# Tuning a nanobody against thiamine diphosphokinase

The target was thiamine diphosphokinase from Peptococcaceae, an enzyme that converts vitamin B1 into its active cofactor form, and the binder was a 121-residue nanobody. All the structures and binding outcomes described here were computed, not measured.

Target sequence: MRCVIFANGEINNYNHHKKYLKDSDYIICVDGGARHAEALKIIPQMLIGDFDSIAESTLEKFLSAGSQVKRYPPEKDQVDTELAIIEAIKLKPEQILLMGVLGDRLDHTLANIQLLVIPAAKEIECCIISDCHMISLIMPEHTAVIEGKPGDLLSLLPLTQTVQGVNSYGLKWNLHDSVFTFNQPLGISNVLQGESAWVKIKAGIMLLIKVFEPDI

Starting nanobody: QVQLVESGGGLVQAGGSLRLSCAASGFIFSDHNMYWYRQAPGKEREWVAAIGTEFGTIRYADSVKGRFTISRDNAKNTVYLQMNSLKPEDTAVYYCNVKVYRRGQPEQEYWGQGTQVTVSA

Structure prediction before any mutation:
Amino acid sequence: MRCVIFANGEINNYNHHKKYLKDSDYIICVDGGARHAEALKIIPQMLIGDFDSIAESTLEKFLSAGSQVKRYPPEKDQVDTELAIIEAIKLKPEQILLMGVLGDRLDHTLANIQLLVIPAAKEIECCIISDCHMISLIMPEHTAVIEGKPGDLLSLLPLTQTVQGVNSYGLKWNLHDSVFTFNQPLGISNVLQGESAWVKIKAGIMLLIKVFEPDI
Amino acid sequence: QVQLVESGGGLVQAGGSLRLSCAASGFIFSDHNMYWYRQAPGKEREWVAAIGTEFGTIRYADSVKGRFTISRDNAKNTVYLQMNSLKPEDTAVYYCNVKVYRRGQPEQEYWGQGTQVTVSA
Repeated sequence: MRCVIFANGEINNYNHHKKYLKDSDYIICVDGGARHAEALKIIPQMLIGDFDSIAESTLEKFLSAGSQVKRYPPEKDQVDTELAIIEAIKLKPEQILLMGVLGDRLDHTLANIQLLVIPAAKEIECCIISDCHMISLIMPEHTAVIEGKPGDLLSLLPLTQTVQGVNSYGLKWNLHDSVFTFNQPLGISNVLQGESAWVKIKAGIMLLIKVFEPDI
Repeated sequence: QVQLVESGGGLVQAGGSLRLSCAASGFIFSDHNMYWYRQAPGKEREWVAAIGTEFGTIRYADSVKGRFTISRDNAKNTVYLQMNSLKPEDTAVYYCNVKVYRRGQPEQEYWGQGTQVTVSA
């Protein structure tokens, strides 16, 4: 099973996001993230939060359609997206997609990227889909397969002090048992040479960011 | 109906190679992670390898890393397990596996019949 989480951040291109949705997805909305399911004409399986940023008509519509509701008191110590990830993990999914988690507040964006470590620690694949980016982690002993078109941009950034044994294939600048250190810009703006590439690491945690070309 | 049919098992000498195939039907193959498990006589079934979908990864059990390669062909609805440098400890029945979720239904797990792999010393 795959879970999809809609959080409260902006989505400006619903047609782009719709391409990644499947009829077999288990949909979770966090607070105002429910508006994204409404815009996409999807009935979520679960609604989470304190619901202070959701229209009452939207909440009533989804309750009437059979959505499960989990109310949480306001918590100063927890990010709403974190609560949704924790609830998704209880379903023992094979994969989690996060949507509506990036925005113009850099602090919220960085915090939501850090949350990818939670499902990764449970060996659950997780990525963020936004209007312009796909963001995921590369864990030791896991091969990340990247699909796209020749010329697609991607960046590799260490999330740990070091990342060791970095190897790749199908990139313009392939890596051969390379070492990345925090604050080195070595992995920025790499390029797919064909329709697929792979990256794997032996130790550490690597951030993978793929750039989507905008639909113009 | 979901169906998984393994093939390619057999008897092989230690150090040899086999390629297992699993033909799948009754679900959208490209939308689902595919798994290989094995069960040696008198042992519990153990996970061997996994292959994800879009945004997914390829993963292996420690006991088979560097020797086994999982792959898939979405056009043929088939998952493969290339087994190289086989050891007597790899002797088992090998099973193909998928978990299928449809909205409004519980997630269901499906298994093939299995294919016997026997590695002689």

Residues are numbered sequentially along each chain, not by an antibody scheme.

The starting design met the target with all three of its binding loops, the CDRs. In CDR2, F55 lay against a largely hydrophobic patch formed by the target's Y20, L97, C127, I129 and M134. Further along that loop, T57 hydrogen-bonded to target E125, I58 paired its backbone with that of target T143, and R59 rested on target H142.

CDR1 offered a salt bridge from D31 to target K22, while its N33 and Y35 joined K99 of CDR3 around target E94. The rest of the CDR3 contacts, made by Y101, R103 and E107, mainly covered the target's M1 and the stretch from K22 to Y26. Each candidate was made by applying script-chosen substitutions to the best design so far.

1. F55Y, in CDR2, was predicted to weaken binding greatly. The phenylalanine had sat on the hydrophobic patch, with its backbone hydrogen-bonded to target Q95. With tyrosine, the model found no reliable placement for the nanobody. Tyrosine adds only a hydroxyl, so a reasonable inference is that this spot had little tolerance for extra bulk or polarity. The starting design was kept.

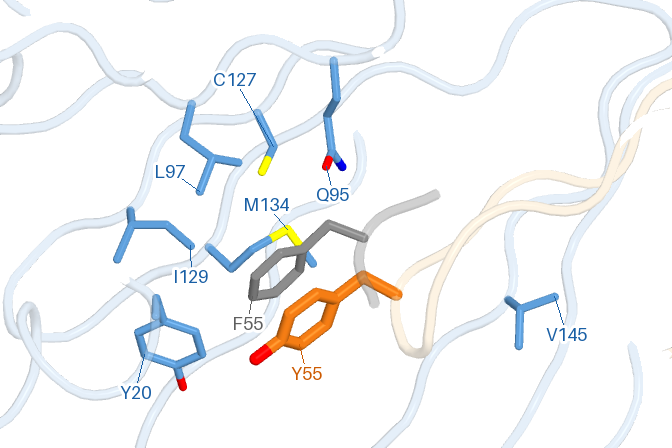
F55Y laid onto the earlier pose, with the old side chain in gray, the new one in orange, and target residues including Y20, L97, I129 and M134 in blue. Here and below, any dashes link polar atoms that lie close in one sampled model; the text counts only contacts that most of the models share.

2. Pairing F55Y with R59Y, also in CDR2, gave a far poorer predicted binder than the starting design. The second substitution replaced the flexible, positive side chain on target H142 with a neutral ring. No dependable complex emerged, but because F55Y had been so damaging alone, the result said little about R59Y.

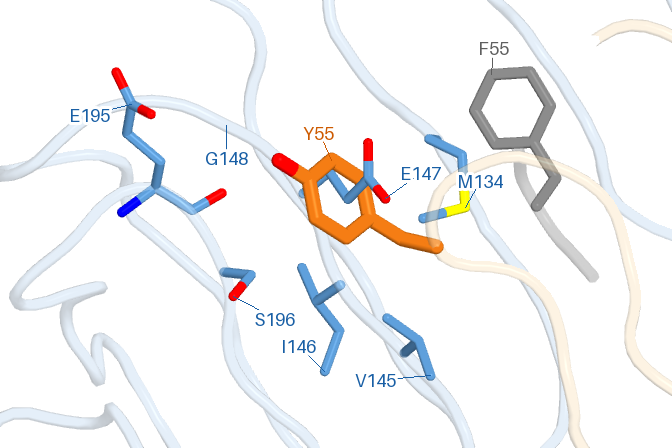
F55Y overlaid on the earlier pose, with target residues including M134, V145 and E147.

3. The CDR2 substitutions T53E and F55D were together expected to reduce affinity sharply. T53 had only grazed target K22 and Q95, whereas F55 had covered the hydrophobic patch. The candidate could not be placed with confidence. Burying an aspartate against nonpolar residues is usually costly, which makes F55D the natural suspect, although the two substitutions were not separated.

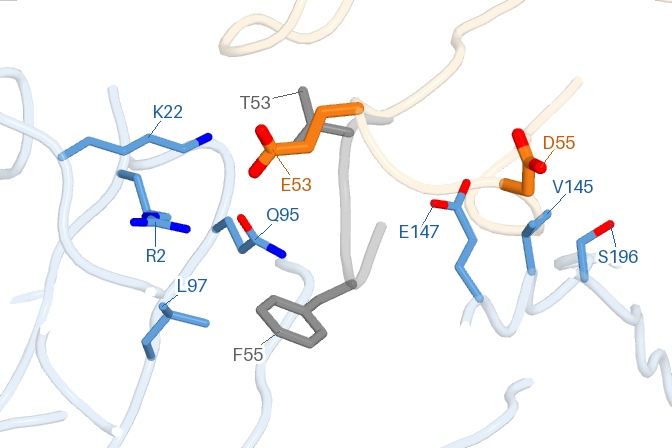
T53E and F55D on the earlier pose, shown with target K22, Q95, L97 and V145, among others.

4. K99R, in CDR3, was predicted to strengthen binding. The lysine had leaned on target E94. Arginine preserved that contact and added a hydrogen bond to the backbone of target K92. It carries the same charge as lysine but reaches further and has more hydrogen-bond donors, which plausibly suited this spot beside an acidic residue. This candidate became the best design so far.

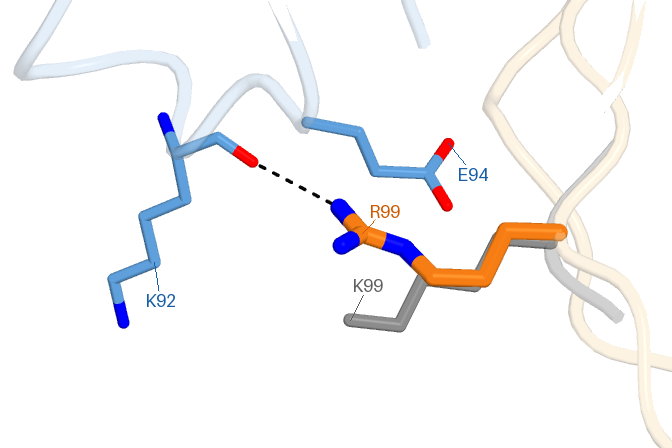
K99R beside target K92 and E94.

5. With E107L in CDR3, the nanobody was much less likely to bind, by the model. The glutamate had touched target M1 and hydrogen-bonded to its backbone, while sitting close to the like charge of target E94. Leucine would remove that repulsion, but its side chain cannot form the hydrogen bond, and no convincing pose was found. The polar link to M1 may have been worth more than the repulsion cost. E107 stayed.

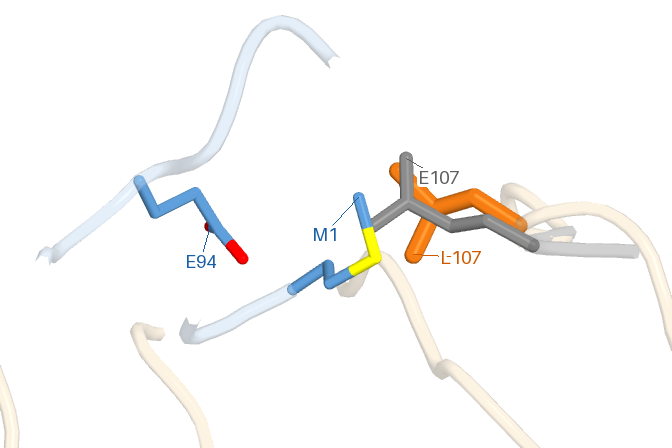
E107L superimposed on the earlier pose, with target M1 and E94.

6. R99Q, in CDR3, was predicted to be very harmful. Arginine had contacted target E94 and the backbone of K92, while the glutamine version had no trustworthy binding mode. Glutamine can donate hydrogen bonds, but it is shorter and uncharged. Set beside the results for lysine and arginine, this suggested that the position needed length and positive charge, and R99 was retained.

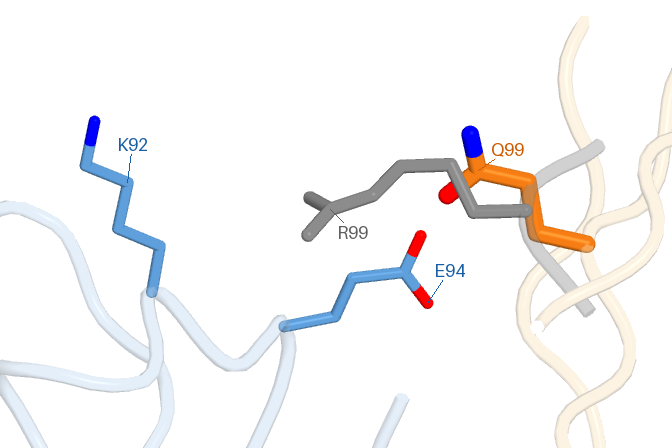
R99Q with target K92 and E94.

7. The candidate carrying Y101I, in CDR3, was a much poorer predicted binder than the best design so far. The tyrosine had stretched across target M1, S24, D25 and Y26. With isoleucine, the position of the nanobody became uncertain. A short, branched side chain probably could not cover the same surface as a flat ring tipped with a hydroxyl.

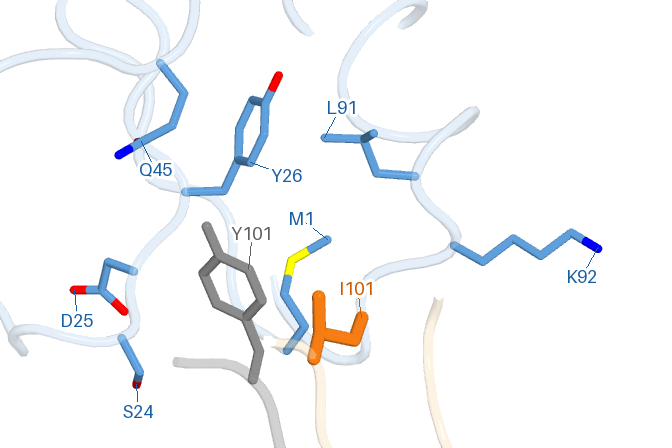
Y101I with target residues including M1, S24, D25 and Y26.

8. R59D reversed a charge in CDR2 and was expected to reduce affinity by a wide margin. Arginine had rested against target H142, and the aspartate candidate yielded no clear complex. This part of the target carries several acidic residues, including E123, E125 and E141, so both the shorter reach and the negative charge may have counted against it.

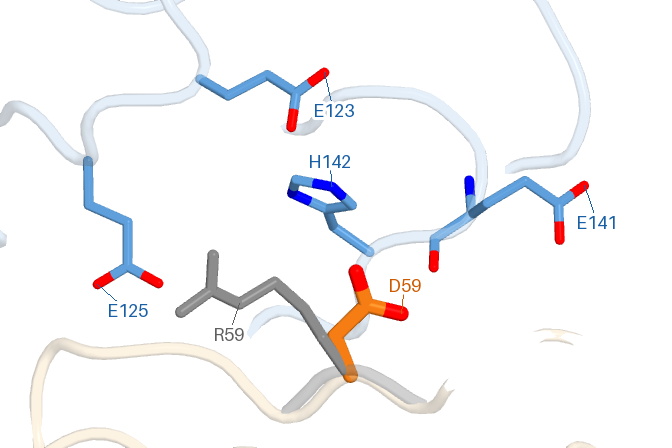
R59D placed on the earlier pose, with target E123, E125, E141 and H142.

9. N33Y, in CDR1, was expected to enhance affinity. Asparagine had reached only target E94, whereas tyrosine lay against E94, Q95 and E125 and hydrogen-bonded to E125. The larger side chain seems to have spanned a gap, with the ring supplying surface and the hydroxyl suiting an acidic partner. Elsewhere, binder R99 gained a salt bridge to target E94 and binder E107 no longer sat close to that acid, although binder R103 lost a hydrogen bond to the backbone of target K22. N33Y joined K99R in the best design so far.

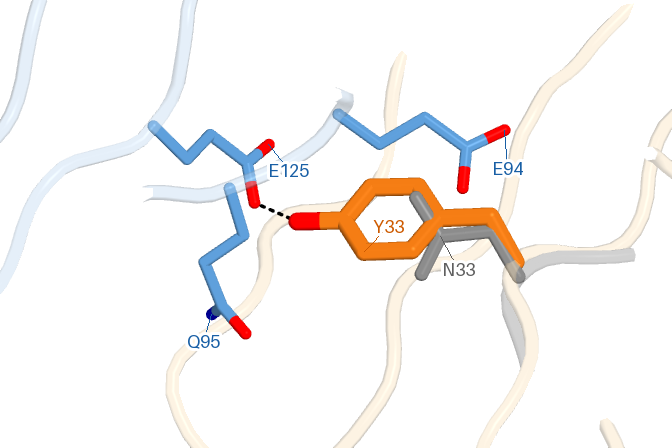
N33Y beside target E94, Q95 and E125.

10. Introducing F55D and T57K into CDR2 was predicted to weaken binding severely. F55 had supplied hydrophobic packing, and T57 had hydrogen-bonded to target E125 while touching H142 and T143. A lysine near a glutamate might look attractive, but the model could not settle on a pose. Both candidates containing F55D had now fared badly, which pointed toward the missing ring and left the effect of T57K unknown.

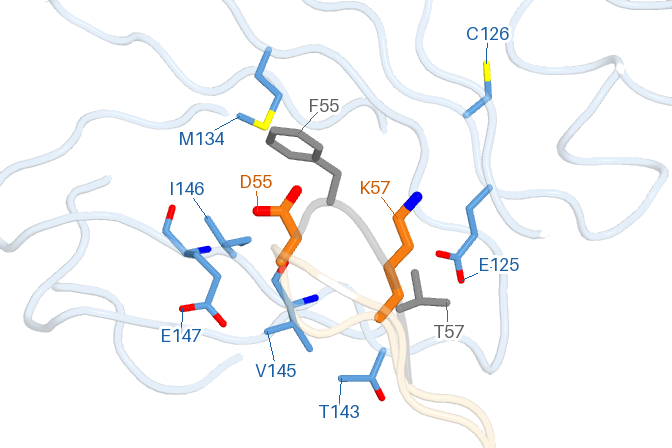
F55D and T57K overlaid on the earlier pose, with target residues including E125, M134, T143 and V145.

11. T53S and T57G, both in CDR2, together made a better predicted binder. Serine at 53 only brushed target Q95, as threonine had. Glycine at 57 kept the backbone hydrogen bond to target E125 but gave up the side-chain hydrogen bond and the packing against E125, H142 and T143. The contacts did not explain the gain. Smaller residues may have let the loop sit more comfortably, but neither substitution could be credited alone. Both were carried forward with N33Y and K99R.

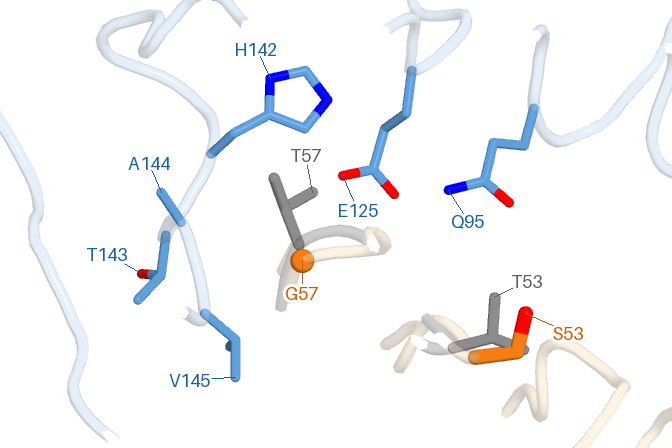
T53S and T57G with target residues including Q95, E125, H142 and T143.

12. Y35H in CDR1, combined with Y101D in CDR3, was predicted to be harmful. Histidine still hydrogen-bonded to target E94 but no longer packed against it. Aspartate at 101 stayed in touch with target M1 and gained a hydrogen bond to its backbone, while losing S24 and Y26. Nearby, binder R103 lost its hydrogen bonds to the backbone of target D23 and D25, along with its contact with Q45. Y101 may have helped hold CDR3 in place, though Y35H could have shared the blame. Neither was kept.

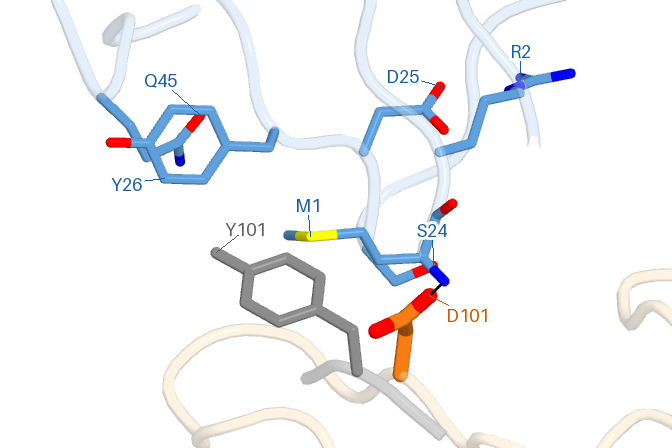
Y101D with target residues including M1, S24, D25, Y26 and Q45.

13. By the model, R59G in CDR2 left the nanobody far less likely to bind. In the best design so far, the arginine formed a salt bridge with target E123 as well as touching H142. Glycine has no side chain to do either job, and no reliable pose remained. Since glycine adds no negative charge, the losses with both R59D and R59G suggested that the arginine itself was contributing.

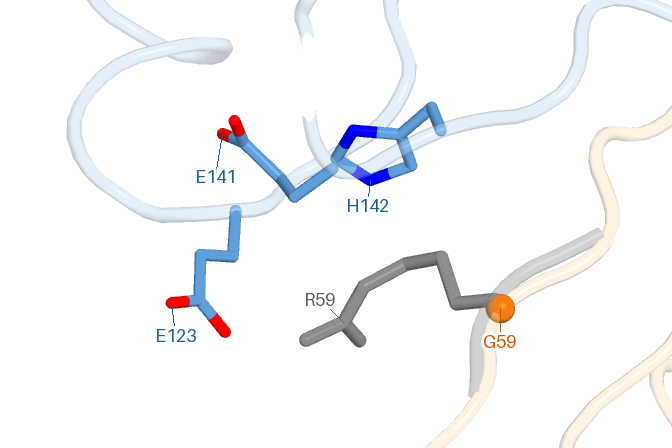
R59G on the earlier pose, with target E123, E141 and H142.

14. F55W in CDR2 and Y101F in CDR3 were jointly expected to reduce affinity substantially. Tryptophan still touched target Y20 and M134, but lost L97, C127, I129 and the backbone hydrogen bond to Q95. Phenylalanine at 101 kept target M1 and S24 but lost Y26. Binder E54 also let go of target Y20 and Q95, and binder R103 stopped packing against target D23. The bulkier tryptophan may have displaced part of CDR2, but with losses in both loops, the cause could not be assigned to one substitution.

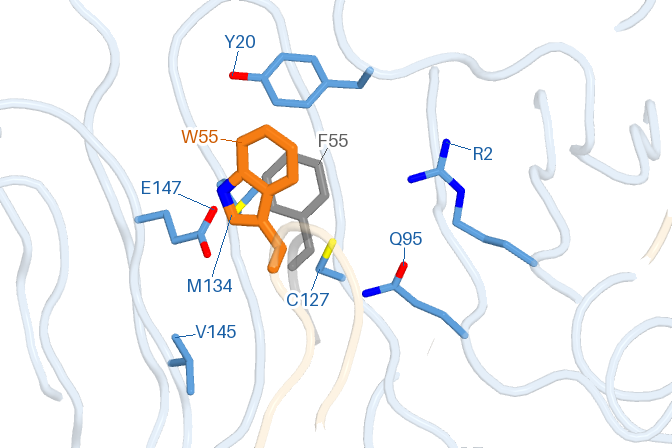
F55W with target residues including Y20, Q95, C127 and M134.

15. Y33D in CDR1 with I58V in CDR2 produced a far poorer predicted binder. Y33 had spanned target E94, Q95 and E125, while I58 had touched target V145 and paired with the backbone of T143. The new contacts were uncertain because no credible pose was found. An aspartate between two glutamates was the likelier problem, though shortening I58 could also have cost some packing.

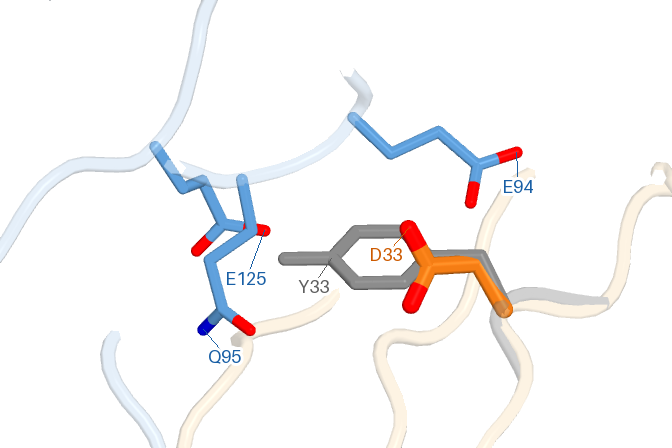
Y33D laid onto the earlier pose, with target E94, Q95 and E125.

16. Y35F in CDR1 and Y101F in CDR3 were together predicted to weaken binding greatly. Y35 had hydrogen-bonded to target E94, and Y101 had lain across target M1, S24 and Y26. Both rings remained, yet without the hydroxyls the model could not place the nanobody reliably. At least one hydroxyl appeared to matter. The bond to E94 offered a ready explanation, but Y101F had also appeared in candidate 14 and could not be cleared.

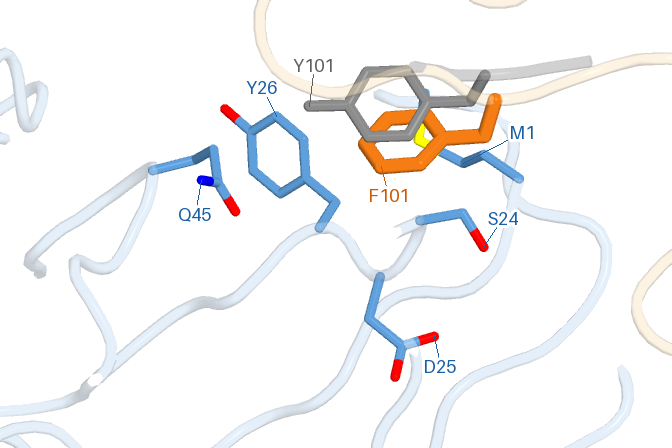
Y101F superimposed on the earlier pose, with target M1, S24, D25, Y26 and Q45.

The best design overall was candidate 11, which carried N33Y, T53S, T57G and K99R. It was a far better predicted binder than the starting nanobody, and its interface was modelled with confidence.

Final nanobody: QVQLVESGGGLVQAGGSLRLSCAASGFIFSDHYMYWYRQAPGKEREWVAAIGSEFGGIRYADSVKGRFTISRDNAKNTVYLQMNSLKPEDTAVYYCNVRVYRRGQPEQEYWGQGTQVTVSA

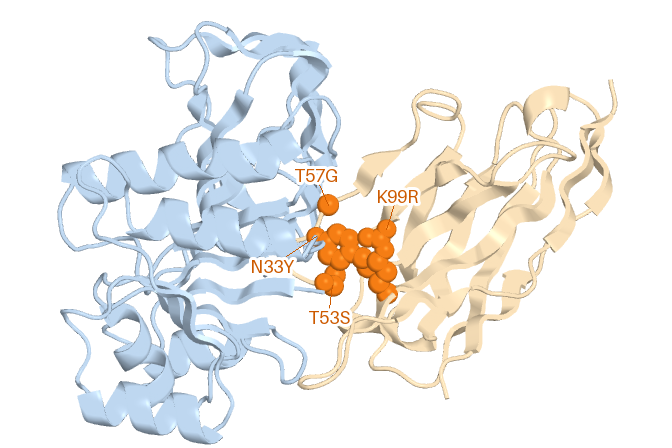
The whole final complex, with the target in pale blue, the nanobody in pale orange and the side chains that differ from the start as orange spheres.

For this target, the predictions favored a closely fitted hydrophobic contact with polar interactions alongside it. Phenylalanine at binder position 55 suited the patch of target Y20, L97, C127, I129 and M134, and every candidate with a larger or more polar residue there did much worse. Nearby, serine at 53 and glycine at 57 were favored as a pair, with the backbones of binder G57 and I58 bonding to target E125 and T143.

Against the target's acidic residues, the predictions preferred long, positive side chains and hydrogen-bonding rings: arginine at 59 for target E123, arginine at 99 and tyrosine at 35 for target E94, and tyrosine at 33 to reach from E94 to E125. Around target M1 and the stretch from K22 to Y26, the favored design kept a tyrosine ring at 101, with R103 and E107 hydrogen-bonding to the target's backbone. The changes to avoid, on this evidence, were acidic residues facing the target's glutamates, shorter replacements for R59, R99 or Y101, a nonpolar residue at 107, and the removal of both hydroxyls from Y35 and Y101.